# Reading an antibody interface on an antitoxin

An arginine stands on one helix of our target, an antitoxin from Actinomycetes, offering a charged tip and a long hydrocarbon stem. Around it lie acidic and hydrophobic residues. What suits such a surface?

Target sequence: MTDGPSEEPRFSPRPRRTAPEAGRRDTENALTELRAIVRRTEIVRDAGRDHFADGHPAYDVASMVILRLASLLERPELNMAHGPLSEDEVVAIRTTRNIAAHAGYRGMNDDLFWAAVTVRVPDIVRRLLEHLDDDLDDA

Starting antibody Fv: VH: QVQLVQSGAEVKKPGSSVKVSCKASGYTFTRYYISWVRQAPGQGLEWIGGIFIIADITNYNAKFQGRVTITVDKSTTTAYMELSSLRSEDTAVYFCARSFSFVRPAFSTVWGQGTTVTVSS VL: DIQMTQSPSSLSASVGDRVTITCKASQSINELLAWYQQKPGKAPKFLIYAASNLASGVPDRFSGSGSGTDFTLTISSLQPEDFATYFCQQAFGRTNTFGQGTKLEIK

This is the structural model for those sequences.
Amino acid sequence: MTDGPSEEPRFSPRPRRTAPEAGRRDTENALTELRAIVRRTEIVRDAGRDHFADGHPAYDVASMVILRLASLLERPELNMAHGPLSEDEVVAIRTTRNIAAHAGYRGMNDDLFWAAVTVRVPDIVRRLLEHLDDDLDDA
Amino acid sequence: QVQLVQSGAEVKKPGSSVKVSCKASGYTFTRYYISWVRQAPGQGLEWIGGIFIIADITNYNAKFQGRVTITVDKSTTTAYMELSSLRSEDTAVYFCARSFSFVRPAFSTVWGQGTTVTVSS
Amino acid sequence: DIQMTQSPSSLSASVGDRVTITCKASQSINELLAWYQQKPGKAPKFLIYAASNLASGVPDRFSGSGSGTDFTLTISSLQPEDFATYFCQQAFGRTNTFGQGTKLEIK
């Protein structure tokens, strides 16, 4: 029945490459996740503003966009000290994540939240994508 | 380099108005929130209001409602705060400050140098 | 409006001291609090955001903590350049409000 040791992993991690290859791989993973965020912002936009409120599925997608973007900004490969985002933008993203994560959506202005997800986030992600593409080309 | 440069000091009589300017440079002006904060001599900071420039949405402290108007000129990247019906207790240093905000005014990370407004009889 | 009350109003301390300043909100503001440092004749300087995150370039002797209504700014080993007035600010409500300030003076 059970085959072999209980320690056998269900998935073997990709073999660690040299440091330059590991850094390139981490950057490529970040690019993939940023592109996924853009696709989610398109889902929110396509669902329309009229029903955009707490309880609508698009509102949950919009919240996930903020949470995922905030998570990406914590990764070393985005090098926030020299990245394309101002301190203000980082502060705002982290602050909005805290609202979305801890207090639900109380205190959110839905018109501004809509604009944040459908206008501001795509602009931010575009700048991050360009920054990371430049890093790959230089590598 | 990100800068907010404010207009010079003003001396005003009670009942008049003052309009303070805040010229922004070194960044994309329409991307940010501009707020106005004042500080009376020896006192703390008091938020007056601000503007979400990209959405053209203003917010005012109720204390100033009806006396303050916050506007922007996108072509000159300049924000303005006009306070009318001035009183002696409006004597203060007036600051503009920049933040980036999604759903509410966030914390102000860049500040102008301040503009002293003196209201005297 | 959400009232922000700082304690103490002023304090005297020596270089090397550990200093604690508190800020109390009249209602819960979650973690939506910032700290600013202001020296005479200057604009406020952004110090800490979201209760506990240091702004860029701020020395790690500064720390912030708290959630809900009670917040603390700590300077672990006071330096000569740290003598200033410190303000908290909430960004939970639609009207931003500041604490009245805490003046930190050299003893």

Every structure and shift in binding here is computed, not measured. Numbering runs sequentially along each chain. Antibody residues are marked heavy-chain or light-chain; unmarked numbered residues are the target's. The starting design is our first running best.

## Heavy-chain F to Y at position 52 and T to R at 109

Is binding diminished in this candidate?

Prediction: No, it is about the same. Either ring rests on L112, while arginine replaces a hydrogen bond to D88 with a salt bridge. Packing lost elsewhere may offset any gain.

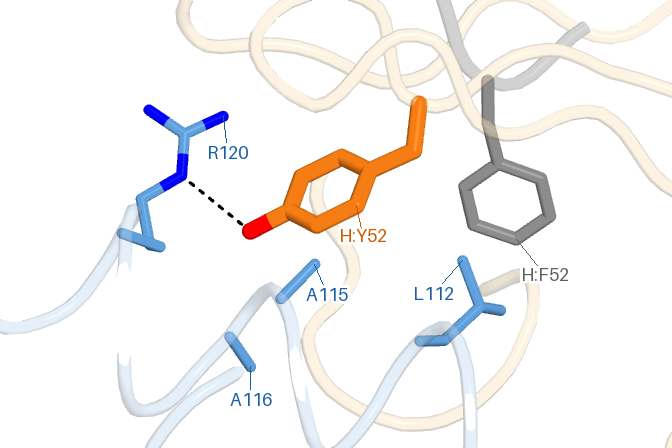
Heavy-chain F to Y at position 52 near L112 and R120, with the old side chain gray, the new orange and target residues blue. Each close-up shows one of several predicted models, with close polar atoms joined by dashes; the text follows the consensus of the predictions, so the two can differ.

## Heavy-chain R to K at position 31; light-chain A to L at 91

After these changes, does the antibody bind more or less avidly?

Prediction: Apparently neither. Lysine preserves the salt bridge to D123 and the backbone hydrogen bond to R120. Light-chain position 91 makes no lasting contact either way.

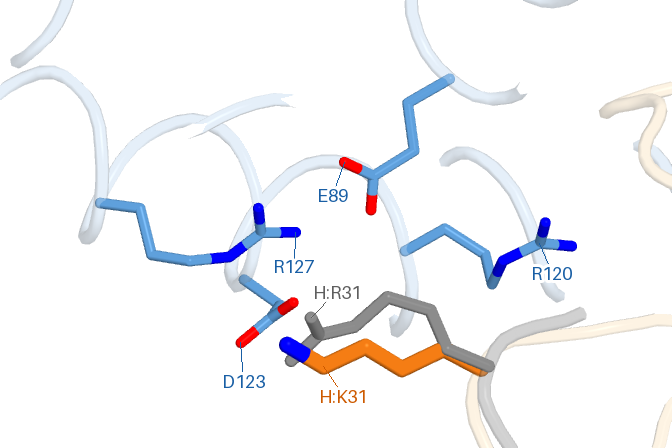
Heavy-chain R to K at position 31, with R120, D123 and R127.

## Heavy-chain S to M at position 101, R to E at 104 and T to K at 109

How does this candidate fare against the running best?

Prediction: About equally. Methionine reaches L112 and lysine pairs with E87 and D88, but glutamate loses arginine's hold on G107. Gains and losses may cancel.

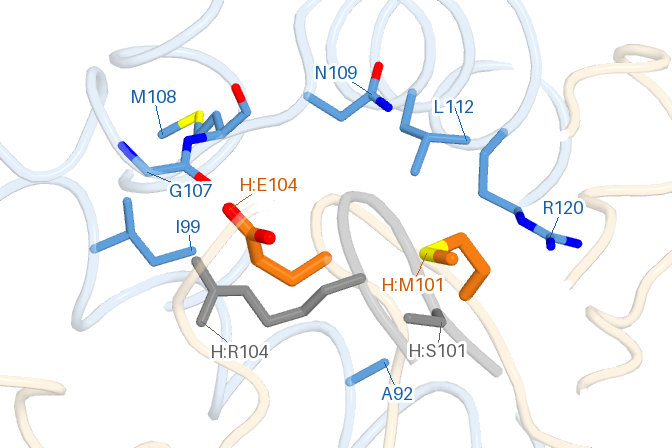
Heavy-chain R to E at position 104 and S to M at 101, with I99, G107 and L112.

## Heavy-chain P to I at position 105

Does isoleucine here diminish binding?

Prediction: No, binding is enhanced, and this becomes the running best. Proline has no steady contact and isoleucine only grazes L112, so contacts explain little. Perhaps removing proline lets CDR-H3 settle differently.

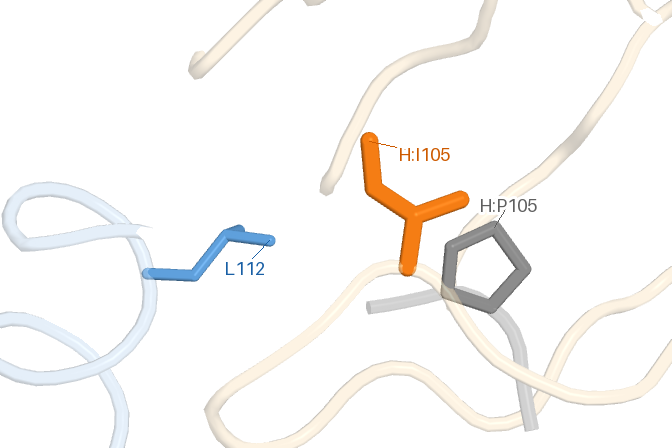
Heavy-chain P to I at position 105, with L112.

## Light-chain A to Y at position 55

With tyrosine here, is binding more or less avid?

Prediction: More avid, it seems, and the change is carried forward. Unlike alanine, tyrosine reaches the acidic patch, lying against E87 and hydrogen-bonding to D88, which may help in this setting.

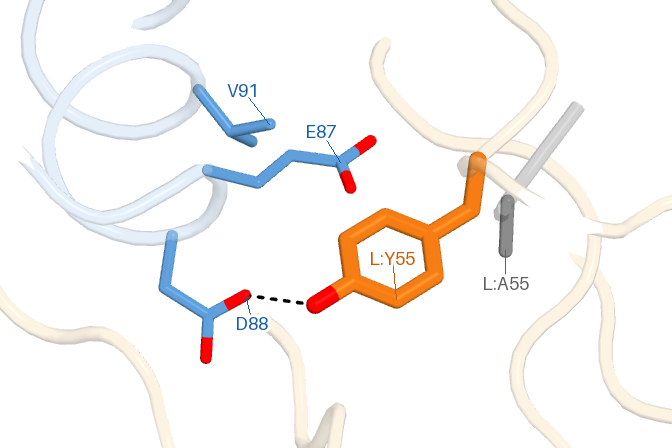
Light-chain A to Y at position 55, with E87, D88 and V91.

## Heavy-chain F to L at position 52 and I to L at 54; light-chain E to Y at 31

How does this trio compare with the running best?

Prediction: It fares better, and all three are carried forward. Heavy-chain L52 keeps L112 and R120 but loses A115, while heavy-chain L54 still meets V119. Light-chain position 31 brushes H102 instead of N98. No single change can take the credit.

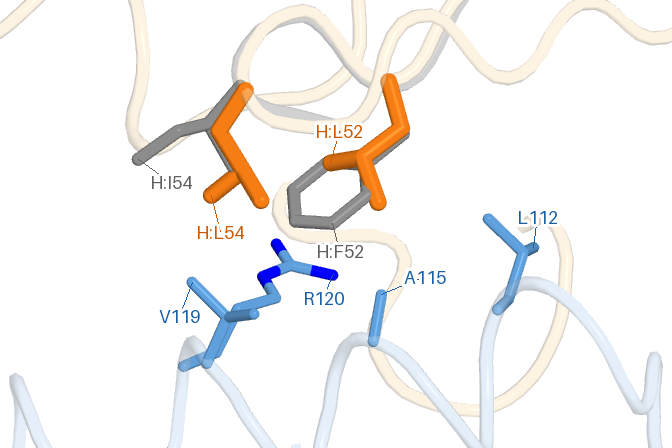
Heavy-chain F to L at position 52 and I to L at 54, with L112, V119 and R120.

## Heavy-chain L to I at position 54; light-chain Y to G at 55

Is binding diminished by this pair?

Prediction: No, it is enhanced, giving a new running best. Isoleucine keeps the V119 contact. Glycine gives up E87 and D88, while heavy-chain Y32 switches its hydrogen bond from S86 to D88, possibly compensating. The light-chain tyrosine appears dispensable, though the two effects cannot be separated.

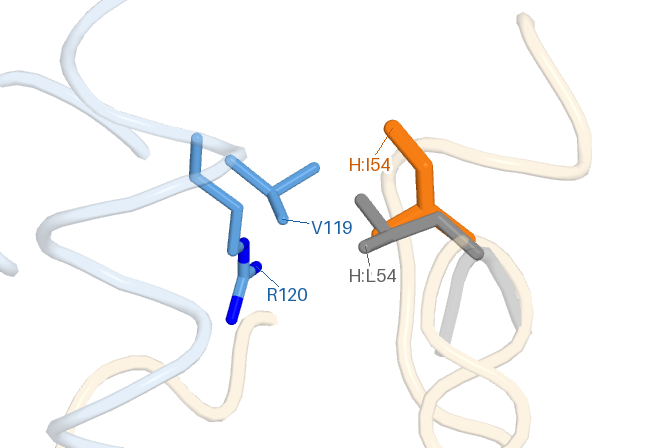
Heavy-chain L to I at position 54, with V119 and R120.

## Light-chain G to D at position 93

After this change, does the antibody bind more or less avidly?

Prediction: Far less avidly, it seems. Glycine's faint contact with G107 disappears, as does the hydrogen bond from light-chain Q27 to R106. The antibody loop may need glycine's small size or backbone freedom.

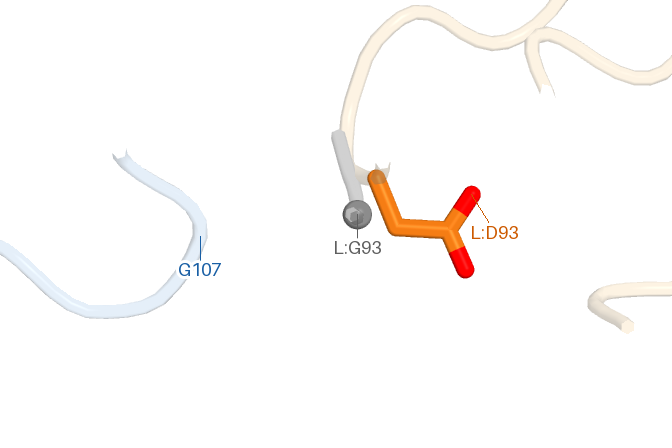
Light-chain G to D at position 93, with G107.

## Heavy-chain R to F at position 104; light-chain Y to E at 31

How does this candidate fare?

Prediction: Far worse. Phenylalanine adds packing against A92, T95 and I99 but cannot replace arginine's hydrogen bond to the R106 backbone. Glutamate surrenders the hold that tyrosine now has on N98 and I99. Either loss could matter.

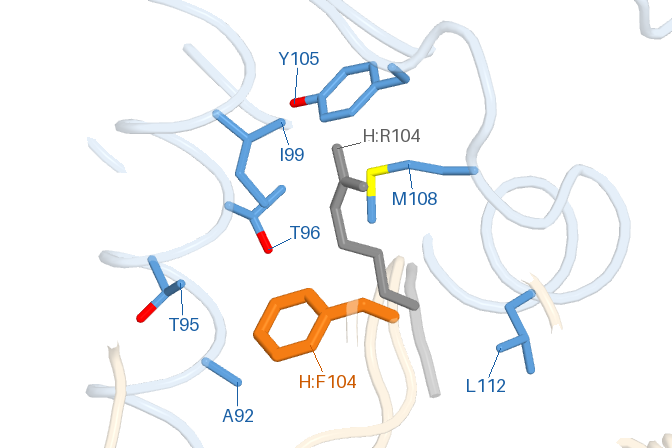
Heavy-chain R to F at position 104, with A92, T95, I99 and M108.

## Light-chain R to K at position 94

Does lysine here diminish binding?

Prediction: No, it is about the same, and arginine stays. Lysine loses a hydrogen bond to the M108 backbone but lies against G107 and M108, apparently a fair exchange.

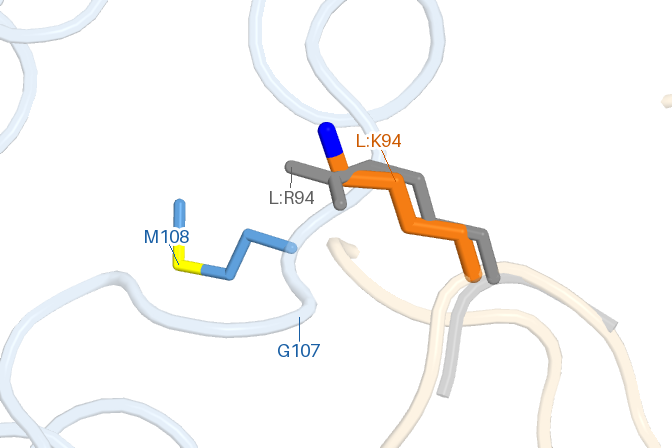
Light-chain R to K at position 94, with G107 and M108.

## Light-chain L to M at position 32

With methionine here, is binding more or less avid?

Prediction: Less avid, it seems. Both side chains meet I99, but hydrogen bonds to D88 and R106 vanish elsewhere. Branched leucine may seat the interface better than flexible methionine.

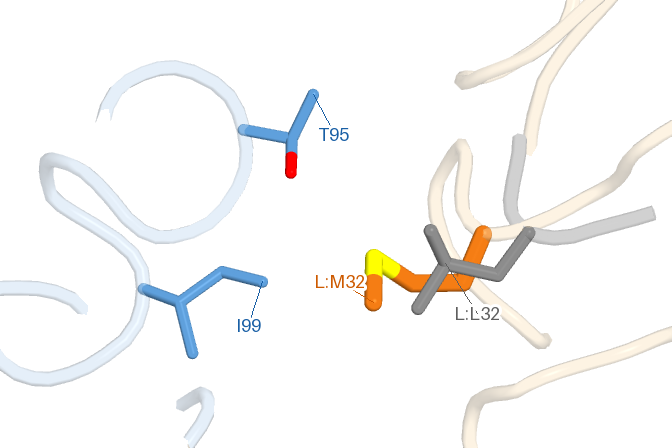
Light-chain L to M at position 32, with T95 and I99.

## Heavy-chain F to L at position 102; light-chain Y to V at 31

How does this pair fare against the running best?

Prediction: It fares worse. Leucine retains I93 and A116 but no longer reaches I66, A92 or R120. Valine loses I99 and the hydrogen bond to N98. Either site may miss its larger ring.

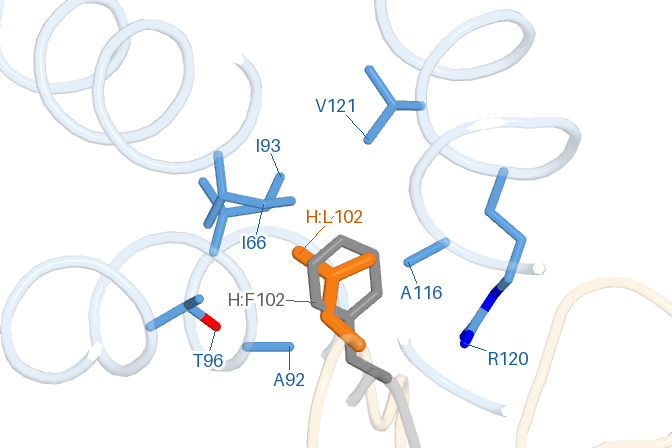
Heavy-chain F to L at position 102, with I66, I93, A116 and R120.

## Heavy-chain R to Y at position 31 and I to W at 105; light-chain F to D at 92

Is binding diminished in this candidate?

Prediction: Yes, greatly. The complex cannot be modelled reliably, so its contacts are unknown. Possible causes include losing arginine's salt bridge to D123, losing phenylalanine's packing against A103 and R106, or crowding by tryptophan.

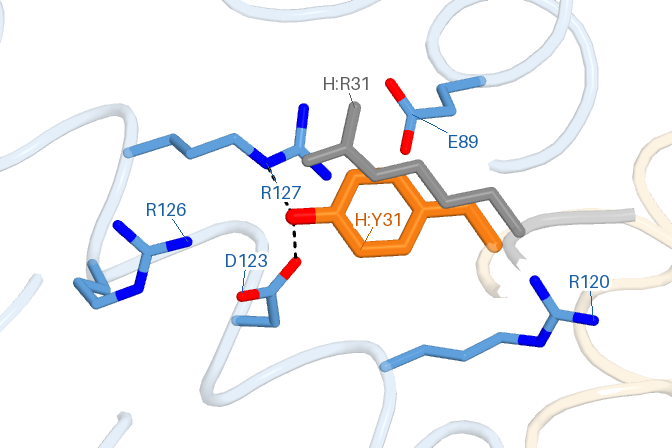
Heavy-chain R to Y at position 31, with R120, D123 and R127.

## Heavy-chain V to F at position 103

After this change, does the antibody bind more or less avidly?

Prediction: Far less avidly, it seems. Phenylalanine keeps valine's contacts with T96, M108, N109 and F113, adding I66 and Y105. Yet heavy-chain R31 and heavy-chain F102 both lose contacts with R120, suggesting that the bulk displaces other residues.

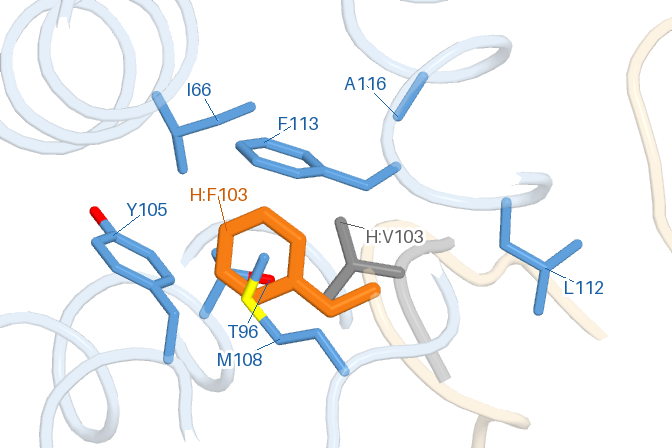
Heavy-chain V to F at position 103, with I66, Y105, M108 and F113.

## Heavy-chain R to P at position 104

How does proline fare here?

Prediction: Far worse. It touches T96 and I99 as well as M108, but forfeits the hydrogen bond to the R106 backbone and may distort the loop. That bond seems valuable in this running best. Glutamate was tolerated in an earlier combination, before the bond had formed.

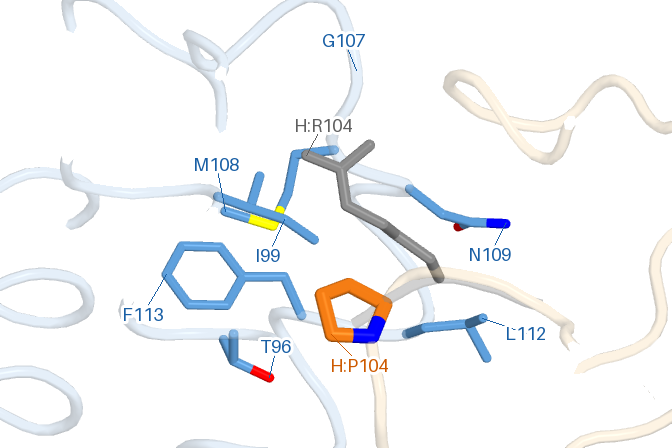
Heavy-chain R to P at position 104, with T96, I99 and M108.

## Heavy-chain F to W at position 100; light-chain G to Y at 93

Do these changes diminish binding?

Prediction: Yes, sharply. Tryptophan keeps D88, E89, A92 and R120, and tyrosine skims G107 as glycine does, so direct contacts offer no explanation. Hydrogen bonds to D88 and R106 disappear elsewhere, perhaps through crowding at either site.

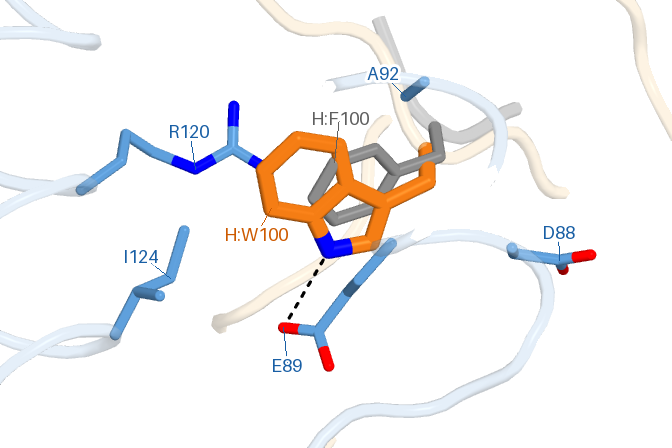
Heavy-chain F to W at position 100, with D88, E89, A92 and R120.

## Light-chain L to D at position 32

With aspartate here, is binding more or less avid?

Prediction: Far less avid, it seems. Leucine's packing against I99 dwindles to glancing contacts with T95 and I99, and heavy-chain R104 lets go of R106 and M108. A short, charged side chain probably suits this hydrophobic spot poorly.

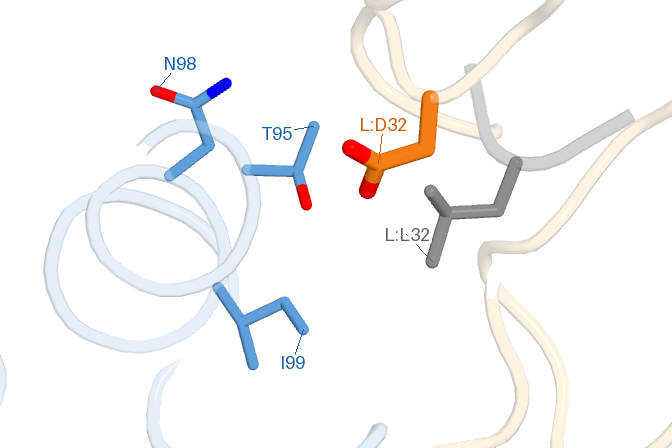
Light-chain L to D at position 32, with T95, N98 and I99.

## What does this target want?

The best design overall: VH: QVQLVQSGAEVKKPGSSVKVSCKASGYTFTRYYISWVRQAPGQGLEWIGGILIIADITNYNAKFQGRVTITVDKSTTTAYMELSSLRSEDTAVYFCARSFSFVRIAFSTVWGQGTTVTVSS VL: DIQMTQSPSSLSASVGDRVTITCKASQSINYLLAWYQQKPGKAPKFLIYAASNLGSGVPDRFSGSGSGTDFTLTISSLQPEDFATYFCQQAFGRTNTFGQGTKLEIK

It carries heavy-chain F to L at position 52 and P to I at 105, with light-chain E to Y at 31 and A to G at 55. Its predicted binding is far better than the start's, and its interface is modelled with confidence.

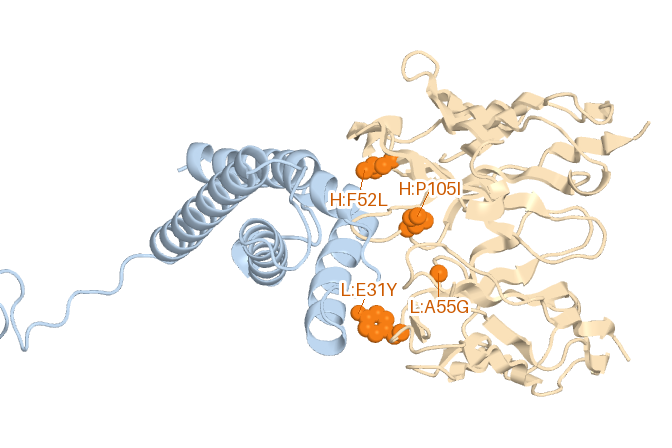
The final complex, with the target pale blue, the antibody pale orange and side chains that differ from the start as orange spheres.

The predictions favor a closely fitted hydrophobic CDR-H3: heavy-chain F100 and heavy-chain F102 against A92 and R120, and compact heavy-chain V103 against M108 and F113. Alongside, they favor isoleucine over proline at heavy-chain position 105, and light-chain L32 against I99.

Polar partners surround this core in the best design. Heavy-chain R104 bonds to the R106 backbone, light-chain Y31 to N98, and both heavy-chain Y32 and heavy-chain R98 engage D88. D123 pairs with a positive side chain at heavy-chain position 31.

The predictions argue against extra bulk at heavy-chain position 103, proline at heavy-chain 104, an acid at light-chain 32, and replacing light-chain G93. Added packing does not appear to pay when it costs the surrounding hydrogen bonds.